User: Which surface of the bacterial small ribosomal subunit protein bS20 does this nanobody cover?

Target: MRNRMNKSKMKTVIHKLDEAVAAGSSDEAKEALRKAISVVAKTASKGTIHKKNASRKISRLTKRVNAMTAAA

Starting nanobody: QVQLVESGGGLVQAGGSLRLSCAASGFTVSDNNMYWYRQAPGKEREWVAAIYKYSGRTRYADSVKGRFTISRDNAKNTVYLQMNSLKPEDTAVYYCNVLVWEDDDGPYDYWGQGTQVTVSA

Here is the predicted structure of the unmutated complex.
Amino acid sequence: MRNRMNKSKMKTVIHKLDEAVAAGSSDEAKEALRKAISVVAKTASKGTIHKKNASRKISRLTKRVNAMTAAA
Amino acid sequence: QVQLVESGGGLVQAGGSLRLSCAASGFTVSDNNMYWYRQAPGKEREWVAAIYKYSGRTRYADSVKGRFTISRDNAKNTVYLQMNSLKPEDTAVYYCNVLVWEDDDGPYDYWGQGTQVTVSA
Repeated sequence: MRNRMNKSKMKTVIHKLDEAVAAGSSDEAKEALRKAISVVAKTASKGTIHKKNASRKISRLTKRVNAMTAAA
Repeated sequence: QVQLVESGGGLVQAGGSLRLSCAASGFTVSDNNMYWYRQAPGKEREWVAAIYKYSGRTRYADSVKGRFTISRDNAKNTVYLQMNSLKPEDTAVYYCNVLVWEDDDGPYDYWGQGTQVTVSA
């Protein structure tokens, strides 16, 4: 149950990030990225996911958001 | 097993048109936001276009608005990028992308192999 709640919270913040990227809003995506990084890192510190998995998710999410500002 | 396969790239003269395809398997394209990105030589990867899950509403980078159209064919589970009025600056490898939602360790970030588009002056 606690691991399901922790994974659900992580899914929620990443879902919000995905919506911001789909909307083409780099400012909203950057804000959602900050929140997603915090939640993913916290999920790993609770042992719900491996630290290497968390680092990979953070790196990949960061690259997605950075790609929105590279076009400017 | 999630797989994205891009096709349709090639060499085209400026002002020309190309249609890229992204054949997807292992998930339903209409249930996910789908994206096109591109990467020019020596540059960072650039977000190009998105199509919203379910509704199919579309969004574009300012550099391609009015020239590019993202679409999907749900029966073929395929996403397209129609590229018109192509410019040398559009020269890049174009990537199809999705973030797939799963119960345990998701979401997972999937990319195709890319398809090369070269626009000659």

Expert: It covers a helical surface. One stretch of the target runs from basic K7 and K11, past I14 and acidic D18 and E19, to nonpolar V21, A22 and A23. Another presents K57, R60, R64, A67, M68 and A71. CDR1 and CDR2 meet the acidic residues and neighbouring alanines, CDR3 reaches I14 and the basic residues, and the framework lies near A67.

Every structure and every gain or loss of binding here is computed, with no measurement to confirm it. Numbering is sequential along each chain. Mutations are always in the binder, and the residues they contact are the target's. Each mutant is compared with the template, the best design so far.

User: What do K53→P, N97→Y and D104→Q do together? K53 forms a salt bridge with E19, N97 hydrogen-bonds to R64, and D104 grazes K7 and K11.

Expert: Predicted binding is much weaker, and the mutant cannot be placed reliably. Proline removes a charge pair and tyrosine may crowd R64, but either could be responsible. The starting design remains the template.

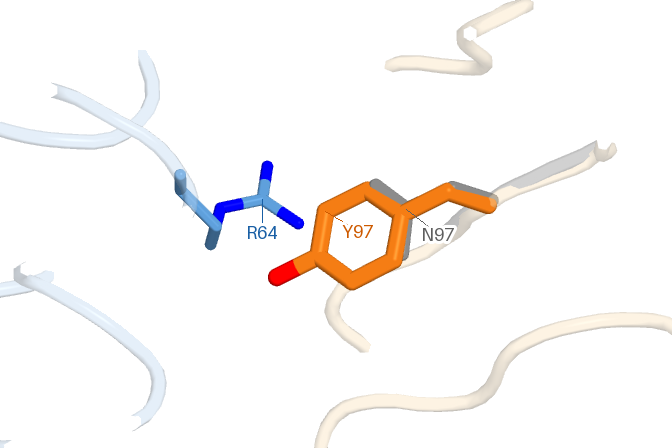
N97→Y near target R64, overlaid on the template's pose, with the old side chain gray, the new one orange and target residues blue. Throughout, dashed lines are the polar contacts of just the one model drawn; a bond that most other predictions lack is treated as absent in the text.

User: And Y52→Q with E102→D? Y52 in CDR2 rests against A22 and A23 and hydrogen-bonds to the A23 backbone, while E102 has no lasting partner.

Expert: Predicted affinity is much higher, so both mutations enter the template. Q52 keeps only the A22 contact, and D102 stays clear of the target. Glutamine may fit beside the alanines more easily than a ring, though the contacts don't explain the gain or say which mutation supplies it.

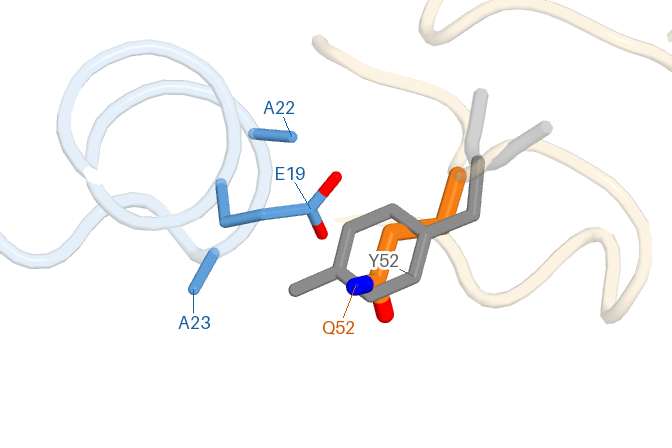
Y52→Q beside target E19, A22 and A23.

User: What about N33→G, Y35→H and N97→F? In CDR1, N33 hydrogen-bonds to D18 and E19 and touches A22. Y35 hydrogen-bonds to D18 and the backbone of D18 and A22, and leans on V21 and A22. N97 bonds to R64.

Expert: The set is predicted to be strongly deleterious, with no dependable pose. Glycine and phenylalanine lack hydrogen-bonding side chains, and histidine is shorter than tyrosine, so the polar network probably unravels.

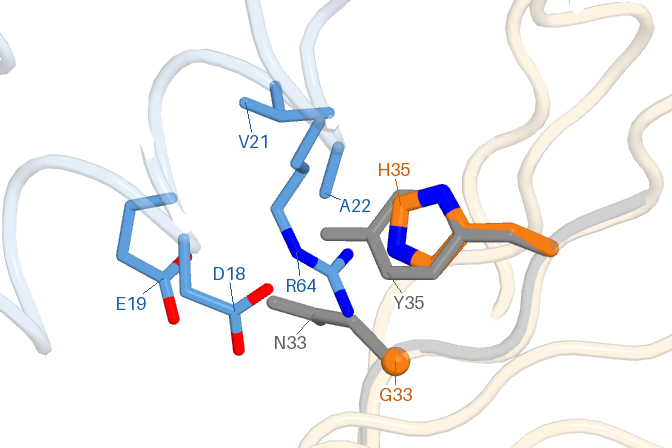
Y35→H and N33→G overlaid on the template's pose, with target D18, E19, V21, A22 and R64.

User: In CDR3, P107 sits against I14 and D109 forms a salt bridge with R64. How do P107→G and D109→N fare?

Expert: Predicted binding is weaker. G107 trades the I14 contact for a backbone hydrogen bond to K57, and N109 touches R64 without pairing charges. A looser loop and the missing salt bridge may both contribute.

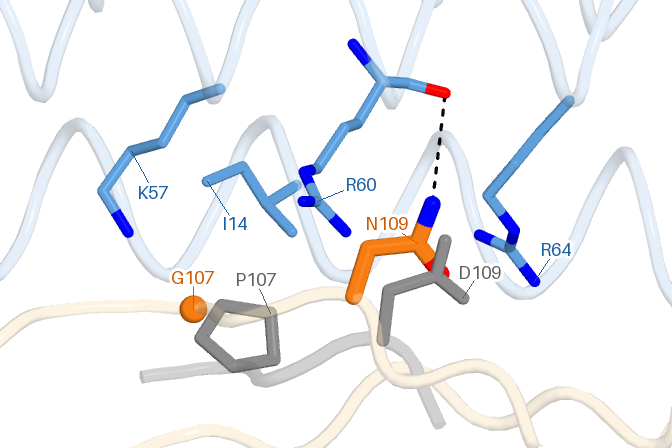
D109→N and P107→G with target I14, K57, R60 and R64.

User: Suppose D109→N comes with R59→F and L99→W. Besides the D109 bridge to R64, the template has R59 touching A23 and hydrogen-bonding to its backbone, and L99 lying against D18 and R64.

Expert: That gives much lower predicted affinity. F59 touches A23 without the hydrogen bond, N109 only skims R64, and W99 meets I14, L61 and R64 but leaves D18. Binder Y35 gains a hydrogen bond to R64, while binder D105 loses its backbone bond to K57. The extra nonpolar contact apparently cannot repay the polar losses.

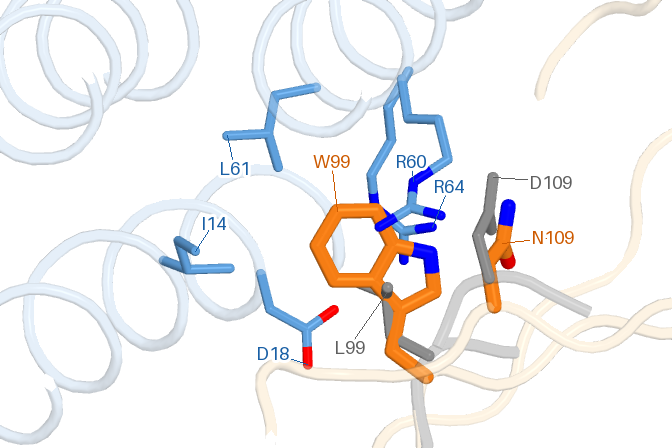
L99→W and D109→N with target I14, D18, R60, L61 and R64.

User: What happens with K53→T and L99→F, where K53 pairs with E19 and L99 touches D18 and R64?

Expert: Together they are predicted to be deleterious. T53 lets go of the target, while F99 keeps leucine's partners and adds I14 and L61. Binder W101 also reaches M10, and binder D104 pairs with K7. The lost E19 salt bridge may outweigh these additions, or the ring may fit poorly.

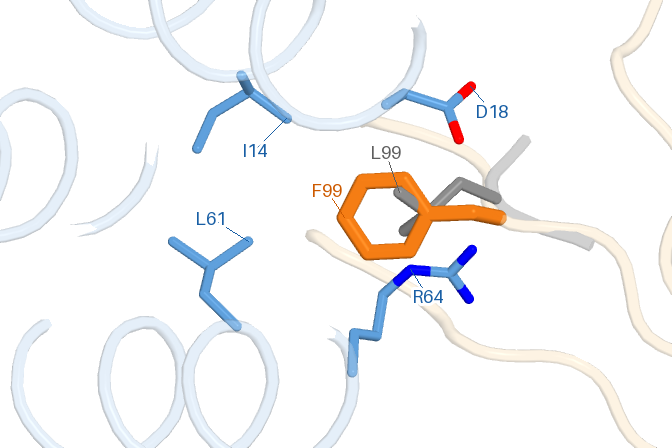
L99→F among target I14, D18, L61 and R64.

User: And L99→V with G106→S? L99 spans D18 and R64, and G106 just brushes K57.

Expert: Predicted affinity is lower. V99 keeps only R64, and S106 hydrogen-bonds to K57. CDR3 makes new contacts with D18, K57 and L61, but binder W101 leaves K11, and binder N33 and W47 lose hydrogen bonds to E19 and A67. Valine may be too short, letting the interface shift.

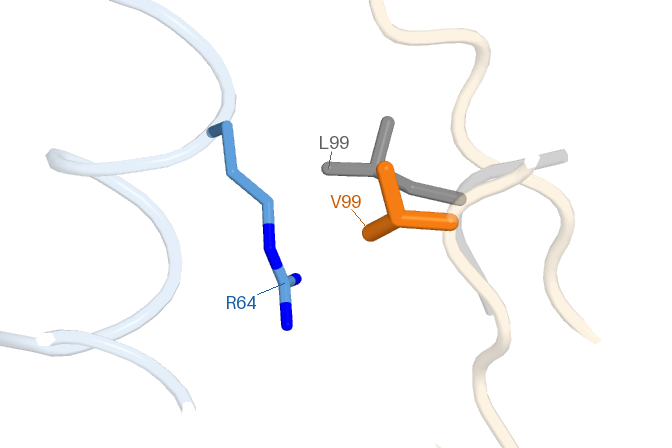
L99→V beside target R64, with the template laid onto the mutant's pose.

User: How about Y35→K and L99→E? Y35 holds D18, V21 and A22, and L99 sits between D18 and R64.

Expert: This mutant has far weaker predicted binding and no trustworthy pose. Lysine could in principle pair with D18 and glutamate with R64, but burying charges is costly, and glutamate would also approach acidic D18. Losing the tyrosine ring probably adds to the damage.

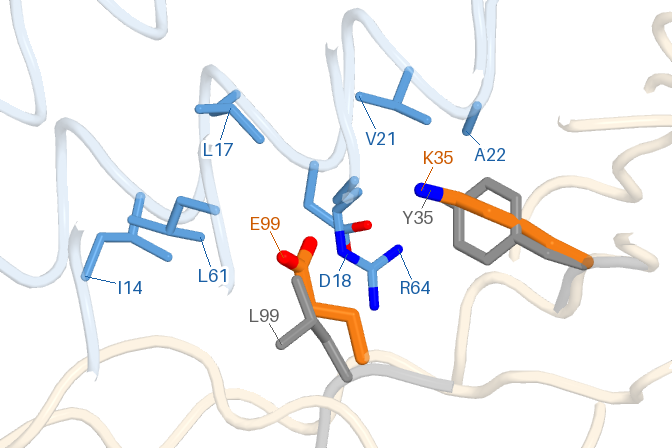
Y35→K and L99→E overlaid on the template's pose, with target I14, L17, D18, V21, A22, L61 and R64.

User: In CDR2, Q52 touches A22 and R59 bonds to the A23 backbone. What do Q52→F and R59→Q give?

Expert: Much lower predicted affinity, with the binder's placement unresolved. Glutamine may fall short of A23, and phenylalanine brings back a ring at 52 without tyrosine's hydroxyl. Their effects cannot be separated.

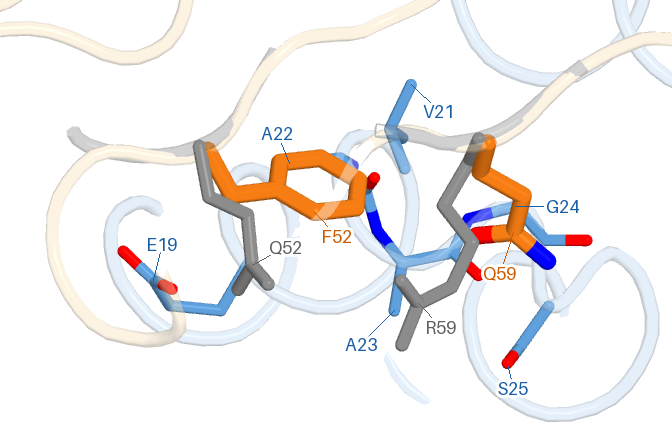
R59→Q and Q52→F overlaid on the template's pose, with target E19 and V21 through S25.

User: What of N33→S and A50→V? Both original residues touch A22, and N33 also hydrogen-bonds to D18 and E19.

Expert: The pair is predicted to be highly deleterious, and no credible complex emerges. Serine may not span both acids, and valine may crowd the close approach to A22.

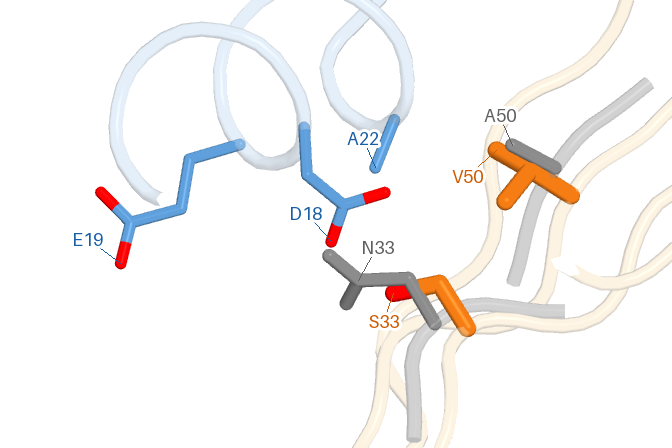
N33→S and A50→V near target D18, E19 and A22.

User: And Y108→Q with D109→E? Y108 has no consistent contact, and D109 forms the salt bridge with R64.

Expert: Predicted binding is stronger, and this mutant becomes the template. E109 keeps the bridge and also lies against R64, while Q108 grazes K57. Binder N33 and D104 gain hydrogen bonds involving the backbone, at D18 and K7, and binder W101 reaches M10. Glutamate's extra length plausibly helps, although Q108 may share the credit.

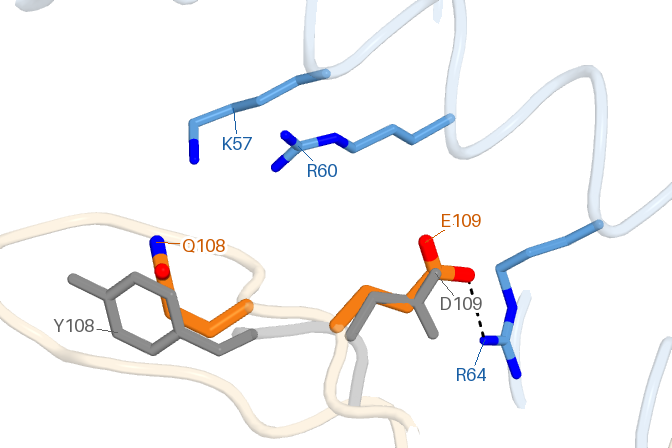
D109→E and Y108→Q with target K57, R60 and R64.

User: N33 now touches D18 and A22 and hydrogen-bonds to D18 and E19, while D103 skims K7 and K11. What follows from N33→F and D103→Y?

Expert: Predicted affinity is far lower, and the pose is too uncertain to read. Phenylalanine would put a wholly nonpolar ring beside the acids, and tyrosine removes a negative charge near the lysines. Either may be costly.

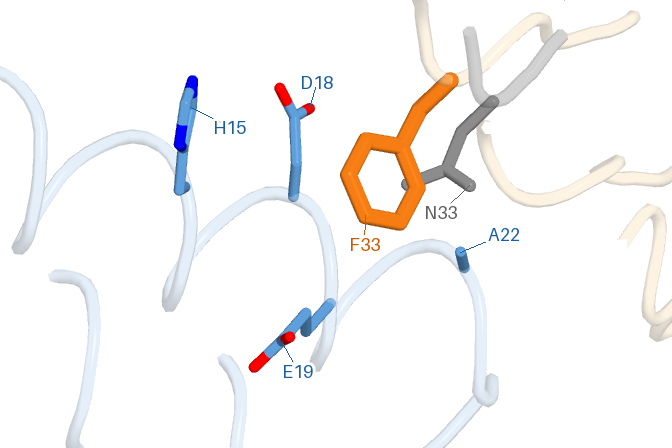
N33→F with target H15, D18, E19 and A22.

User: What about N33→H, V100→I and D104→Y? N33 has those same partners, V100 has none that persist, and D104 makes a backbone hydrogen bond with K7.

Expert: The combination is predicted to be beneficial, and all three join the template. H33 rests against D18, E19 and A22 without asparagine's hydrogen bonds, I100 stays off the target, and Y104 hardly reaches K7. The framework shifts too: binder W47 and A61 meet A71, and binder D62 bonds to it backbone to backbone. Binder Y37 leaves A67, and W47 loses its hydrogen bonds to V21 and A67. Histidine may suit the acids as a polar ring, but no mutation can be credited alone.

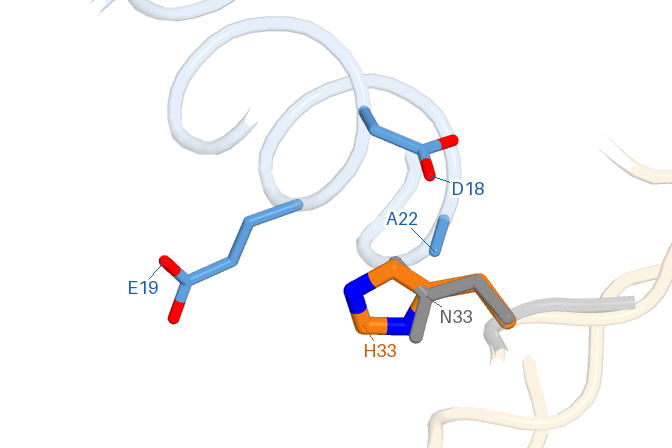
N33→H with target D18, E19 and A22.

User: Q52 touches A22, and Q108 lightly contacts K57. How do Q52→R and Q108→D compare?

Expert: Predicted binding is weaker, although R52 forms a salt bridge with E19 and D108 pairs with R56, K57 and R60. Binder H33 gains a hydrogen bond to E19, and the framework regains its A67 contacts as binder A61 and D62 release A71. Exposed salt bridges compete with water, so they may not make up for that shift.

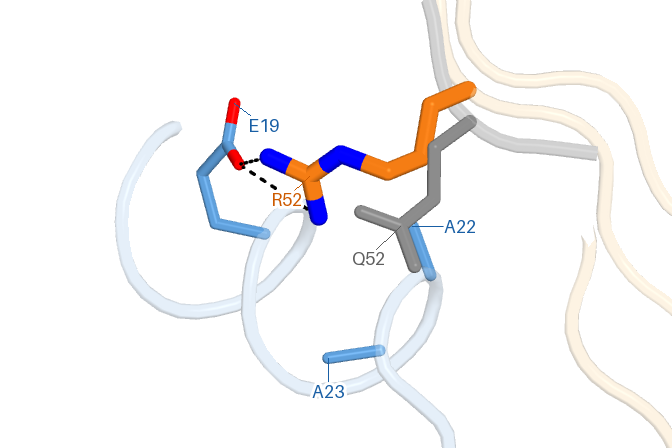
Q52→R with target E19, A22 and A23.

User: And L99→I with P107→G? L99 contacts D18 and R64, and P107 now contacts both I14 and K57.

Expert: Affinity is predicted to be lower. I99 keeps leucine's partners, but G107 loses touch with the target. Binder H33 gives up its D18 contact and bonds to E19, binder Y37 engages R64 and A67, and binder W47 and A61 leave A71. Losing proline's ring and stiffness is a likely cause, consistent with the earlier G107 mutant, though isoleucine's branching may matter too.

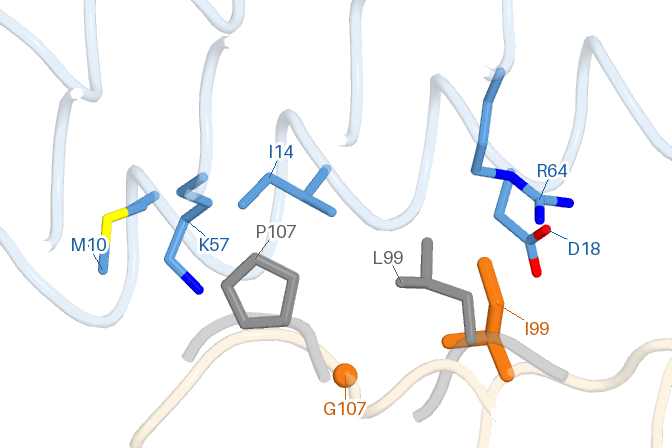
L99→I and P107→G with target M10, I14, D18, K57 and R64.

User: What do Y35→S, N97→D and E109→D do? Y35 holds D18, V21 and A22, N97 hydrogen-bonds to R64, and E109 pairs with R64.

Expert: Predicted binding is much weaker, with no reliable pose. Aspartate at 109 was compatible with earlier templates, so suspicion falls more on the gap serine would leave at 35, or on a possibly buried charge at 97.

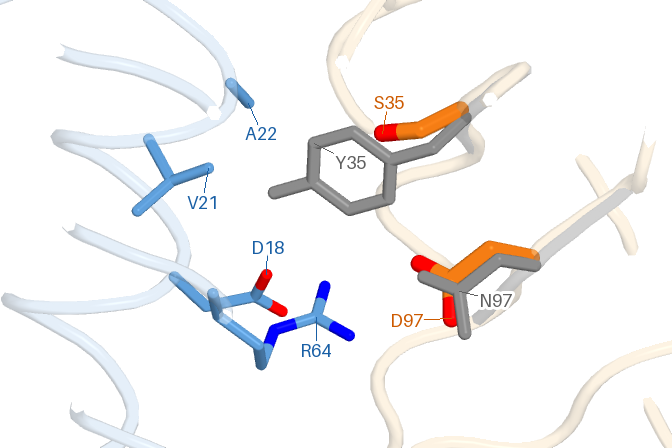
Y35→S and N97→D overlaid on the template's pose, with target D18, V21, A22 and R64.

User: Which design is best overall?

Expert: The current template, carrying N33→H, Y52→Q, V100→I, E102→D, D104→Y, Y108→Q and D109→E. Its predicted affinity is much higher than the start's, and its interface is modelled with confidence.

Final nanobody: QVQLVESGGGLVQAGGSLRLSCAASGFTVSDNHMYWYRQAPGKEREWVAAIQKYSGRTRYADSVKGRFTISRDNAKNTVYLQMNSLKPEDTAVYYCNVLIWDDYDGPQEYWGQGTQVTVSA

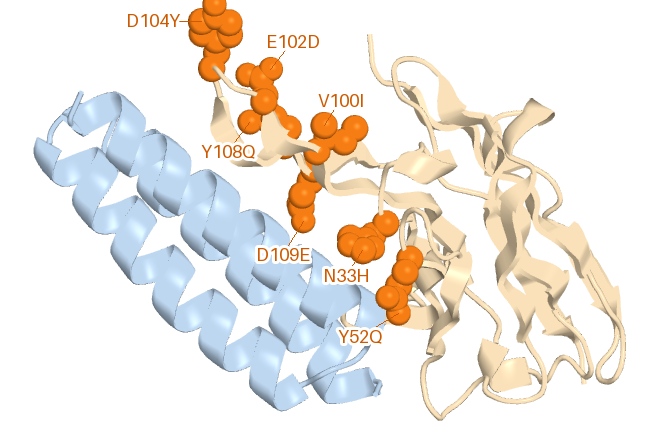
The whole final complex, with the target pale blue, the binder pale orange and side chains that differ from the start as orange spheres.

User: So what does this target want from a binder?

Expert: Around target D18 through A23, the predictions favor binder Y35 for its ring and hydroxyl, a polar histidine or asparagine at 33, small A50, neutral Q52, and R59 reaching the A23 backbone. At target R64, they favor neutral, hydrogen-bonding N97, medium-sized nonpolar L99 and an acid at 109, preferably glutamate. Binder W101 and P107 cover target I14, binder D105 makes a backbone bond with K57, and framework W47 covers the patch around target M68 and A71.

They disfavor replacing Y35, N97 or L99, putting glycine at 107, neutralizing 109, or giving up K53, which initially pairs with target E19. Because mutations always come in groups, each preference is an inference. Extra bulk and extra salt bridges do not by themselves bring stronger predicted binding, so the predictions favor preserving the close fit around target D18, A22 and R64.